# Design review: an antibody Fv against a CsbD family protein

The starting design is an antibody Fv that sits across a largely helical face of a CsbD family protein from Chloroflexota.

Target sequence: MADHSLRDRIQGDWKQLSGSVHHEWSKLTRDDVGQIKGNVEILAGKIQERYSVTEAEASKQIEQWISTFQAYKAKQTNSDPSSES

Starting Fv: VH: EVQLLESGGGVVQPGGSLRLSCAASGFTFSSYGMNWVRQAPGRGLEWVSAIGARGSNAYYADSVKGRFTISRDNSKNTLYLQMNSLRAEDTAVYYCAKDASGYDSSFGDSGLDYWGQGTLVTVSS VL: DIVMTQSPLSLPVTPGEPASISCRSSQSMLGKSGIPFLDWYLQKPGQSPQLLIYLASNRFSGVPDRFSGSGSGTDFTLKISRVEAEDVGVYYCMQDLQHPFTFGQGTRLEIK

Here is the predicted structure of the unmutated complex.
């Protein structure tokens, strides 16, 4: 997937994604998370800084995180509220 | 509606082990971080450990690091704390607490919004 | 570790009168995001803690409006405008800016 596609999806879904960032990367402070504001380059930079990992490794982790979120989102949209309670 | 129910507390000798459980209901357990917080008799609250929603990322207070292991089973909606090499200073009521933030939340959701009733761990000879 | 210091540690009050509890952090809770990661909890006698205030000033669901929080940076205040008998218990501030999360020592509110 192109980096631009990933960037657009993070930016578009940031309100929903932002609540999970601290749990995915516990070394990020909540102040770190508050600085990201949907900018994938800032997120990757914070991961690299706090975890001392390469840009490639940070991007891999971000892709895995987005995949988890998309799977969660798909379950919500496929659920029938009347049958899932 | 959110309910957290701890179990597994008891009396154990120093050096012993216990495994605490926290059964969760009333929310999407797999979407939220979870915490253990303890309170020694007559004392204040001390954060012990946290685990992320997927269970792959855990963090510990220095006082328990290397002795305690937090884990979760999202298929059973259950949080765990494995406590090894227990010491007298580990004597406390242990609370399970839900993080307000996770996949089903936004950045501005904050705090330990729901707590269980606690389970007592006593370490004495 | 961020140290949270509460005062007073014991707070006797007459019902119907206001109460004020201070919490001071060893470093700023605001950071570059401008969001104060400071929460308040109440532990009533014989009960588990319950969330009252999050992000310094937001009341949690179901918390009466006589409770309010304020402050920024390192100095935070919880106020109860008119204390009721049900408000008895120990009040804790907590920072959740970074691990390890840390609590203040607690303020015991009692009815005179």
């Amino acid at each position: 997937m192109a980096d631009h596609s990933l960037r657009d999806r993070i930016q578009g879904d940031w309100k929903q994604l932002s609540g999970s960032v601290h749990h995915e990367w516990s070394k990020l402070t909540r102040d770190d998370v508050g600085q990201i504001k949907g900018n994938v380059e800032i997120l990757a930079g914070k991961i690299q800084e706090r975890y001392s990992v390469t840009e490639a490794e940070a991007s891999k982790q971000i892709e895995q995180w987005i995949s988890t979120f998309q799977a969660y989102k798909a379950k919500q949209t496929n659920s029938d509220p009347s049958s899932e309670s | 509606e959110v309910q957290l129910l701890e179990s597994g507390g008891g009396v154990v000798q120093p050096g012993g082990s216990l495994r605490l459980s926290c059964a969760a209901s009333g929310f999407t357990f797999s979407s939220y971080g979870m915490n253990w917080v303890r309170q020694a008799p007559g004392r204040g609250l001390e954060w012990v450990s946290a685990i992320g929603a997927r269970g792959s990322n855990a963090y510990y207070a220095d006082s328990v690091k290397g002795r305690f292991t937090i884990s979760r089973d999202n298929s059973k909606n259950t949080l765990y704390l494995q406590m090894n090499s227990l010491r007298a200073e580990d004597t406390a009521v242990y609370y399970c607490a839900k993080d307000a933030s996770g996949y089903d939340s936004s950045f501005g959701d904050s705090g330990l919004d729901y707590w269980g009733q606690g389970t007592l761990v006593t370490v004495s000879s | 570790d961020i140290v949270m210091t509460q005062s007073p540690l014991s707070l006797p009050v007459t019902p119907g009168e206001p109460a004020s509890i201070s919490c001071r952090s060893s470093q700023s809770m605001l950071g570059k995001s401008g969001i104060p990661f400071l929460d308040w909890y109440l532990q009533k006698p014989g009960q588990s803690p319950q969330l009252l205030i999050y992000l310094a000033s937001n009341r949690f669901s179901g918390v009466p409006d006589r409770f309010s929080g304020s402050g920024s940076g390192t100095d935070f205040t919880l106020k109860i405008s008119r204390v009721e008998a049900e408000d008895v218990g120990v009040y804790y501030c907590m920072q959740d800016l970074q691990h390890p999360f840390t609590f203040g020592q607690g303020t015991r509110l009692e009815i005179k």

Residues are numbered sequentially along each chain, not by an antibody scheme. All structures and outcomes here are computed rather than measured, so read every effect on binding as a prediction.

The heavy-chain CDR-H3 loop runs along the target's helix around Ser18 to Glu24. From that loop, Ser101 hydrogen-bonds to target His23, Tyr103 lies against target Ser20, Glu24, Trp65, Thr68 and Phe69, and Phe107 rests on target Val33 and Gly34. CDR-H2 meets target Glu24 and Ser26, while light-chain CDR-L1 and CDR-L3 gather around target Arg30 and Asp31. Each candidate is built on the template, meaning the best design so far, and compared with it.

## 1. Heavy-chain R54E

Heavy-chain R54E has essentially no predicted effect on binding. Arg54, in CDR-H2, forms a salt bridge with target Glu24 and a hydrogen bond to target Thr68, whereas glutamate only grazes them. Reversing a charge beside an acid might be expected to hurt, so this salt bridge probably contributes little on balance. The template stays as it is.

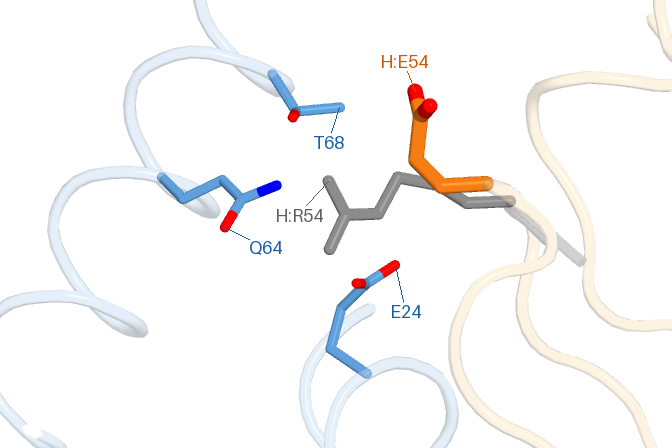
Heavy-chain R54E beside target Glu24, Gln64 and Thr68, with the old side chain gray, the new one orange and target residues blue. Dashes in these pictures mark polar contacts in a single prediction; the text counts only contacts that most of the models share.

## 2. Heavy-chain S105W

Grafting heavy-chain S105W onto the template loosens its predicted grip. Ser105, in CDR-H3, only brushes target Lys15, Gln16 and Gly19, and with tryptophan the complex cannot be placed reliably. A large ring may not fit where the loop passes so near the helix. Serine stays.

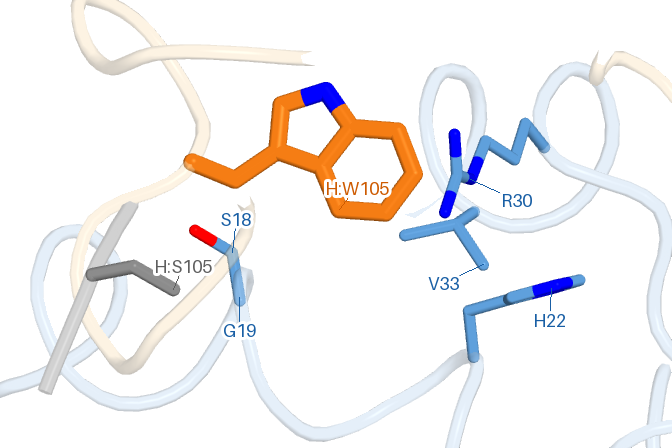
Heavy-chain S105W laid onto the earlier design's pose, with target Ser18, Gly19, His22, Arg30 and Val33.

## 3. Heavy-chain Y103N + light-chain S33N

With heavy-chain Y103N + light-chain S33N, the modelled hold on the target weakens. Heavy-chain Tyr103 covers the patch around target Trp65 and Phe69 and hydrogen-bonds to target Glu24. Light-chain Ser33, in CDR-L1, hydrogen-bonds to target Asp31. The candidate has no dependable pose. Losing the aromatic surface is a plausible cause, but the swaps come together and neither can be blamed alone. Both are dropped.

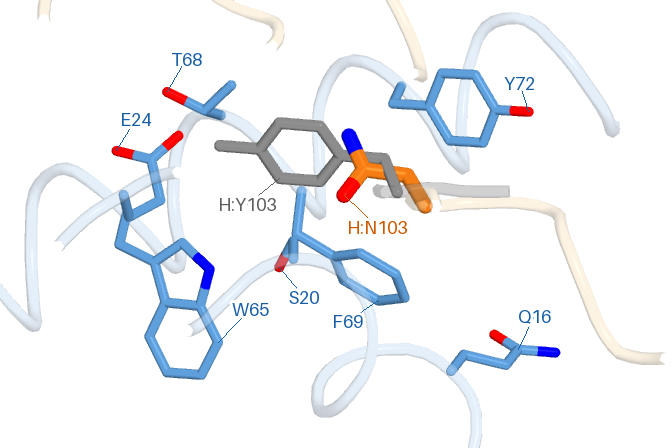
Heavy-chain Y103N laid onto the earlier design's pose, with target Gln16, Ser20, Glu24, Trp65, Thr68, Phe69 and Tyr72.

## 4. Heavy-chain S31K

The predicted effect of heavy-chain S31K is favorable for binding. Ser31, in CDR-H1, hardly reaches target Tyr72, while the longer lysine lies against it. Backbone hydrogen bonds also appear in CDR-H3, from Asp104 to target Gln16 and from Ser105 to target Gln16 and Gly19. The gain may come from lysine's methylene groups meeting the ring, from the better-seated loop, or both. This candidate becomes the template.

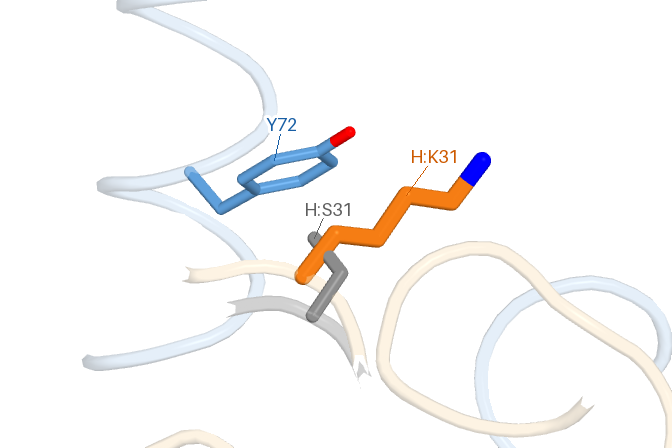
Heavy-chain S31K beside target Tyr72.

## 5. Light-chain S33D

Light-chain S33D is predicted to make little difference. Serine's hydrogen bonds to target Asp31 give way to a salt bridge between the new aspartate and target Lys37. Meanwhile, CDR-H2 gains hydrogen bonds around target His23 and Glu24, but heavy-chain Asp99 and Ser101 lose contacts with His23. The gains and losses appear to cancel, and the swap is not kept.

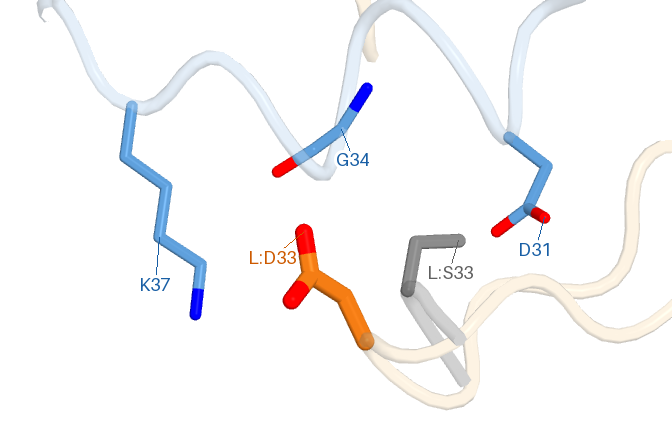
Light-chain S33D with target Asp31, Gly34 and Lys37.

## 6. Light-chain K32N

Adding light-chain K32N to the template leaves its predicted grip about the same. Both lysine and asparagine at this CDR-L1 position make a backbone hydrogen bond to target Asp31 and rest against target Gln35. Since that bond uses the main chain, the positive charge seems dispensable. The template keeps Lys32.

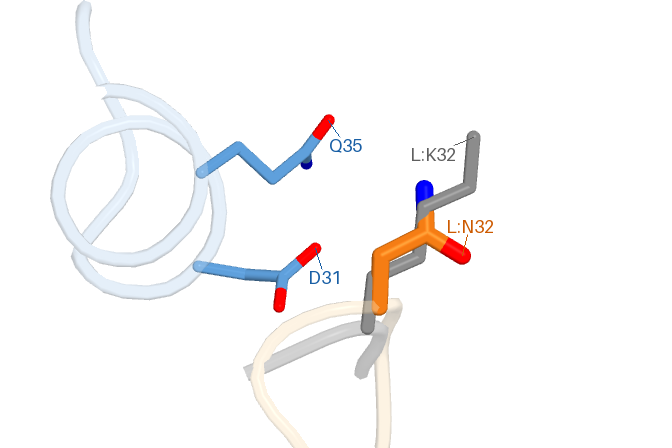
Light-chain K32N with target Asp31 and Gln35.

## 7. Heavy-chain S30I

With heavy-chain S30I, the computed hold is effectively unchanged. Isoleucine settles against target Tyr72, which the CDR-H1 serine only skims. Heavy-chain Lys31 already meets that ring, so further contact may add little. The swap is set aside.

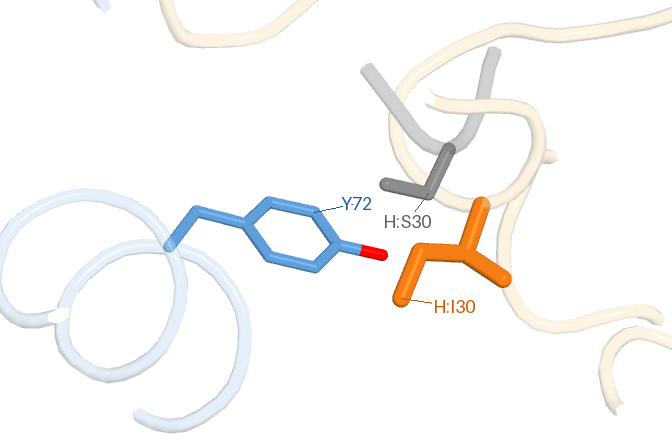
Heavy-chain S30I beside target Tyr72.

## 8. Heavy-chain S110H

Heavy-chain S110H comes out unfavorable for predicted binding. Ser110, in CDR-H3, hydrogen-bonds to target Arg30, and with histidine no trustworthy arrangement emerges. The imidazole may crowd an arginine that the light chain also surrounds, where a small hydroxyl fits easily. Ser110 is retained.

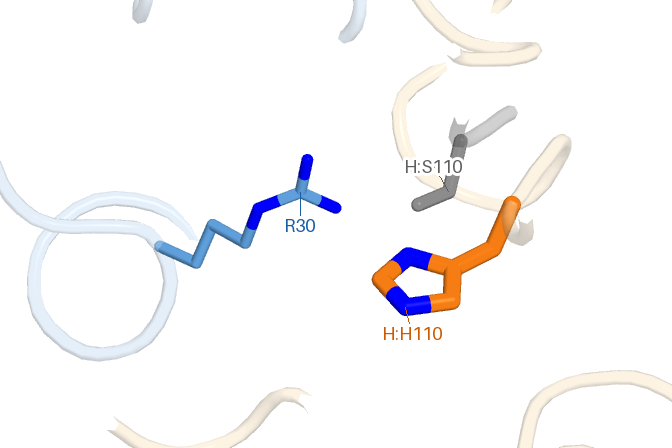
Heavy-chain S110H beside target Arg30.

## 9. Heavy-chain Y59H

Heavy-chain Y59H has no clear effect on predicted binding. Tyr59, in CDR-H2, leans on target Ser26, and the smaller histidine mostly gives up that contact. Around target Arg30, heavy-chain Asp99 gains a salt bridge while heavy-chain Phe107 and Asp109 lose backbone hydrogen bonds. The tyrosine contact looks peripheral, and the template is unchanged.

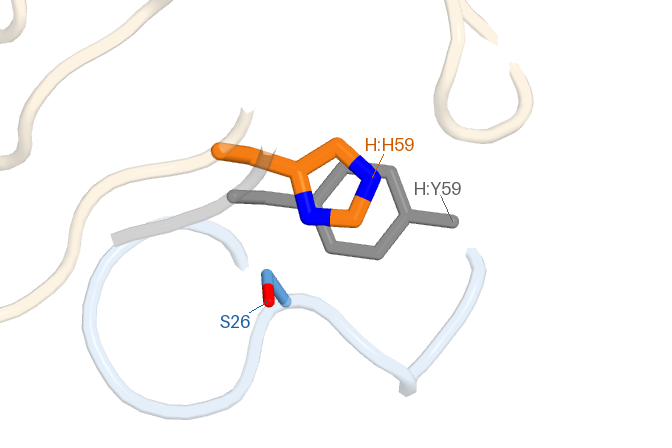
Heavy-chain Y59H beside target Ser26.

## 10. Heavy-chain S105G

Introducing heavy-chain S105G weakens the template's predicted grip. Ser105 now makes backbone hydrogen bonds with target Gln16 and Gly19, but glycine keeps only glancing contact. The neighboring Asp104 loses its backbone bond to target Gln16, and heavy-chain Phe107 loses its bond to target Arg30.

Glycine can make the same backbone bonds in principle, so its flexibility may be unsettling the loop. Taken with the tryptophan result, this suggests the position wants a side chain, but a small one. Serine stays.

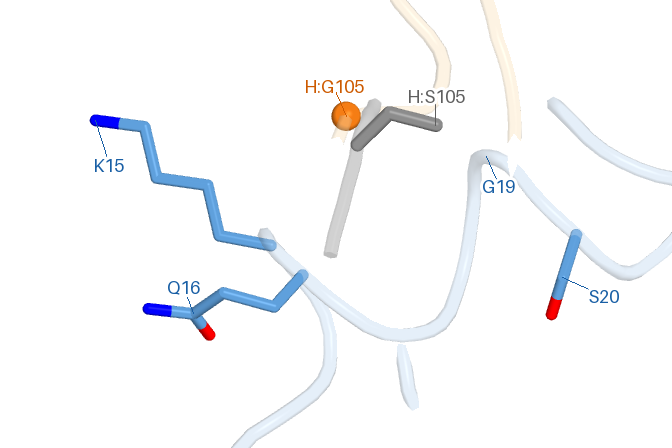
Heavy-chain S105G with target Lys15, Gln16, Gly19 and Ser20.

## 11. Light-chain D96Q

With light-chain D96Q, the predicted hold stays about level. Asp96, in CDR-L3, forms a salt bridge with target Arg30, and glutamine replaces it with a hydrogen bond. Heavy-chain Asp99 takes up a salt bridge to the arginine, as heavy-chain Phe107 and Asp109 lose their backbone bonds to it. That alternative acid may explain why the charge can be spared. The swap is not adopted.

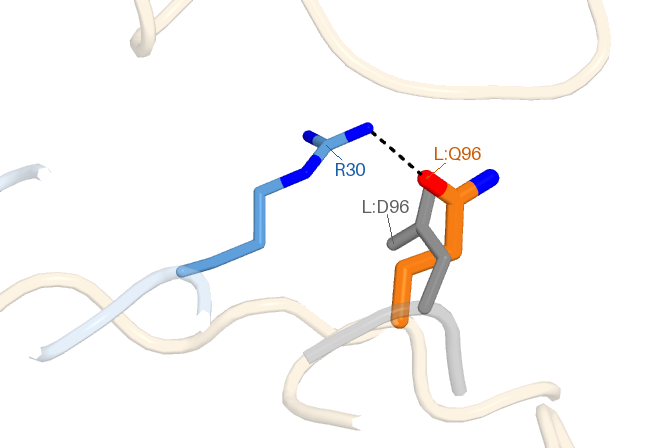
Light-chain D96Q beside target Arg30.

## 12. Heavy-chain S101N

The modelled effect of heavy-chain S101N is strongly unfavorable. Ser101, in CDR-H3, sits against target Gly19 and hydrogen-bonds to target His23 through both backbone and side chain. With asparagine, the pose becomes too uncertain to interpret. Glycine lets a partner come very close to a helix, and even a modestly larger polar group may spoil that fit. The template keeps Ser101.

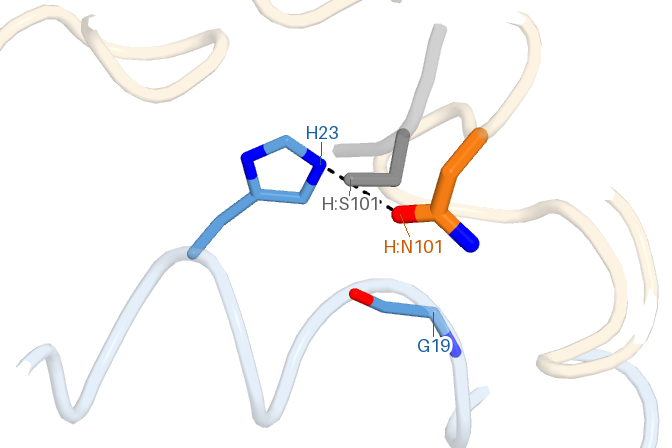
Heavy-chain S101N with target Gly19 and His23.

## 13. Light-chain D96P

Light-chain D96P is favorable for predicted binding. The aspartate's salt bridge to target Arg30 disappears, and proline makes only slight contact there. Light-chain Phe37 gains contact with target Asp31, and heavy-chain Asn57 bonds to the backbone of target His23. Heavy-chain Tyr103 leaves target Trp65, and heavy-chain Phe107 and Asp109 lose backbone bonds to target Arg30.

These contacts do not readily explain the gain. Glutamine also removes the charge, without benefit, so proline's stiffening of CDR-L3 is a more plausible cause. This candidate becomes the template.

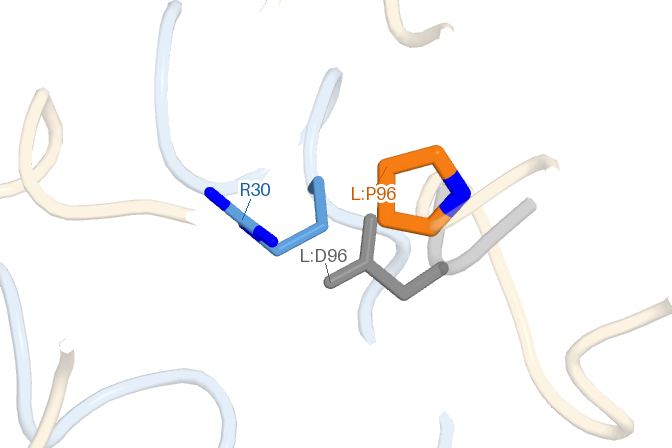
Light-chain D96P beside target Arg30.

## 14. Heavy-chain A53I + F107I

Grafting heavy-chain A53I + F107I onto the template improves its predicted grip. Ala53, in CDR-H2, has no lasting target contact, whereas isoleucine reaches target Ser20 and His23. In CDR-H3, Ile107 keeps the backbone hydrogen bond to target Ser18 and the contact with target Val33, while trading Gly34 for Arg30. Heavy-chain Ser101 also gains a hydrogen bond to the backbone of target Gly19, and heavy-chain Asp104 forms a salt bridge with target Lys73.

The branched side chains may fit the helical surface more closely, though their separate contributions are unknown. Both are carried into the template.

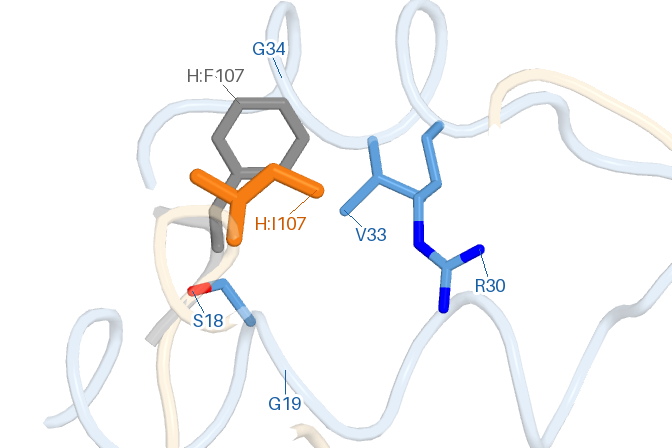
Heavy-chain F107I with target Ser18, Gly19, Arg30, Val33 and Gly34.

## 15. Heavy-chain G33E + S101Q

With heavy-chain G33E + S101Q, the predicted hold loosens. Gly33, in CDR-H1, only brushes target His23, and glutamate adds a salt bridge to target Arg30. Gln101 still touches target Gly19 and hydrogen-bonds to target His23, but loses serine's backbone-mediated bonds with both. Heavy-chain Tyr103 gains contacts along the helix, while CDR-H2 loses contacts with target Ser20, His23 and Thr68.

The result agrees with the asparagine candidate in suggesting limited room at position 101, although Glu33 could share the blame. Neither swap is kept.

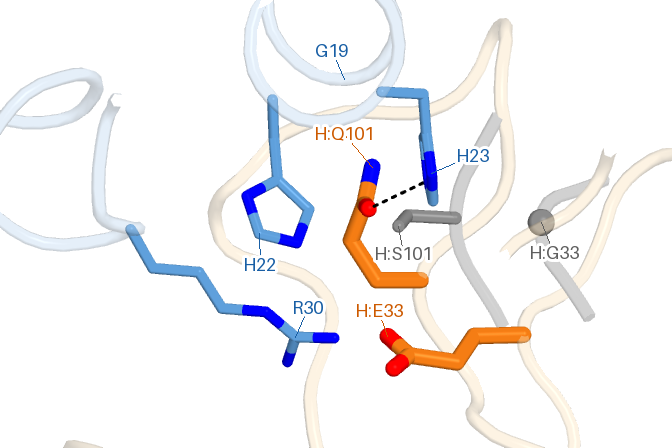
Heavy-chain S101Q and G33E with target Gly19, His22, His23 and Arg30.

## The resulting design

The best design is candidate 14, carrying heavy-chain S31K + A53I + F107I and light-chain D96P. Its predicted binding is far better than that of the starting Fv, and its modelled interface is moderately confident.

Final Fv: VH: EVQLLESGGGVVQPGGSLRLSCAASGFTFSKYGMNWVRQAPGRGLEWVSAIGIRGSNAYYADSVKGRFTISRDNSKNTLYLQMNSLRAEDTAVYYCAKDASGYDSSIGDSGLDYWGQGTLVTVSS VL: DIVMTQSPLSLPVTPGEPASISCRSSQSMLGKSGIPFLDWYLQKPGQSPQLLIYLASNRFSGVPDRFSGSGSGTDFTLKISRVEAEDVGVYYCMQPLQHPFTFGQGTRLEIK

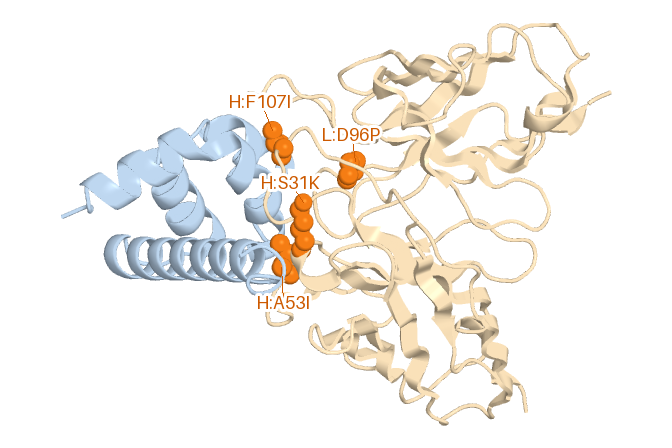
The whole final complex, with the target pale blue, the binder pale orange and side chains that differ from the start as orange spheres.

## What this target wants from a binder

The predictions favor a CDR-H3 that follows the target helix from Lys15 to His23 closely, largely through backbone hydrogen bonds. Serine is the preferred residue among those tried at heavy-chain positions 101 and 105, and at 110 near target Arg30. Heavy-chain Tyr103 offers an aromatic surface to target Phe69 and Tyr72 and seems worth keeping, though it is never changed alone.

Around that core, the models favor a long side chain at heavy-chain 31 against target Tyr72, and the isoleucine pair at heavy-chain 53 and 107 against target Ser20, His23, Arg30 and Val33. The light chain holds target Arg30 and Asp31 through main-chain bonds and close contact, with proline preferred at position 96.

Salt bridges are a poor guide here, since removing or adding one does not consistently shift predicted binding. Heavy-chain 30, 54 and 59 and light-chain 32 tolerate the swaps tried, and light-chain 33 accepts aspartate. What the predictions chiefly discourage is enlarging those CDR-H3 serines or putting glycine at heavy-chain 105.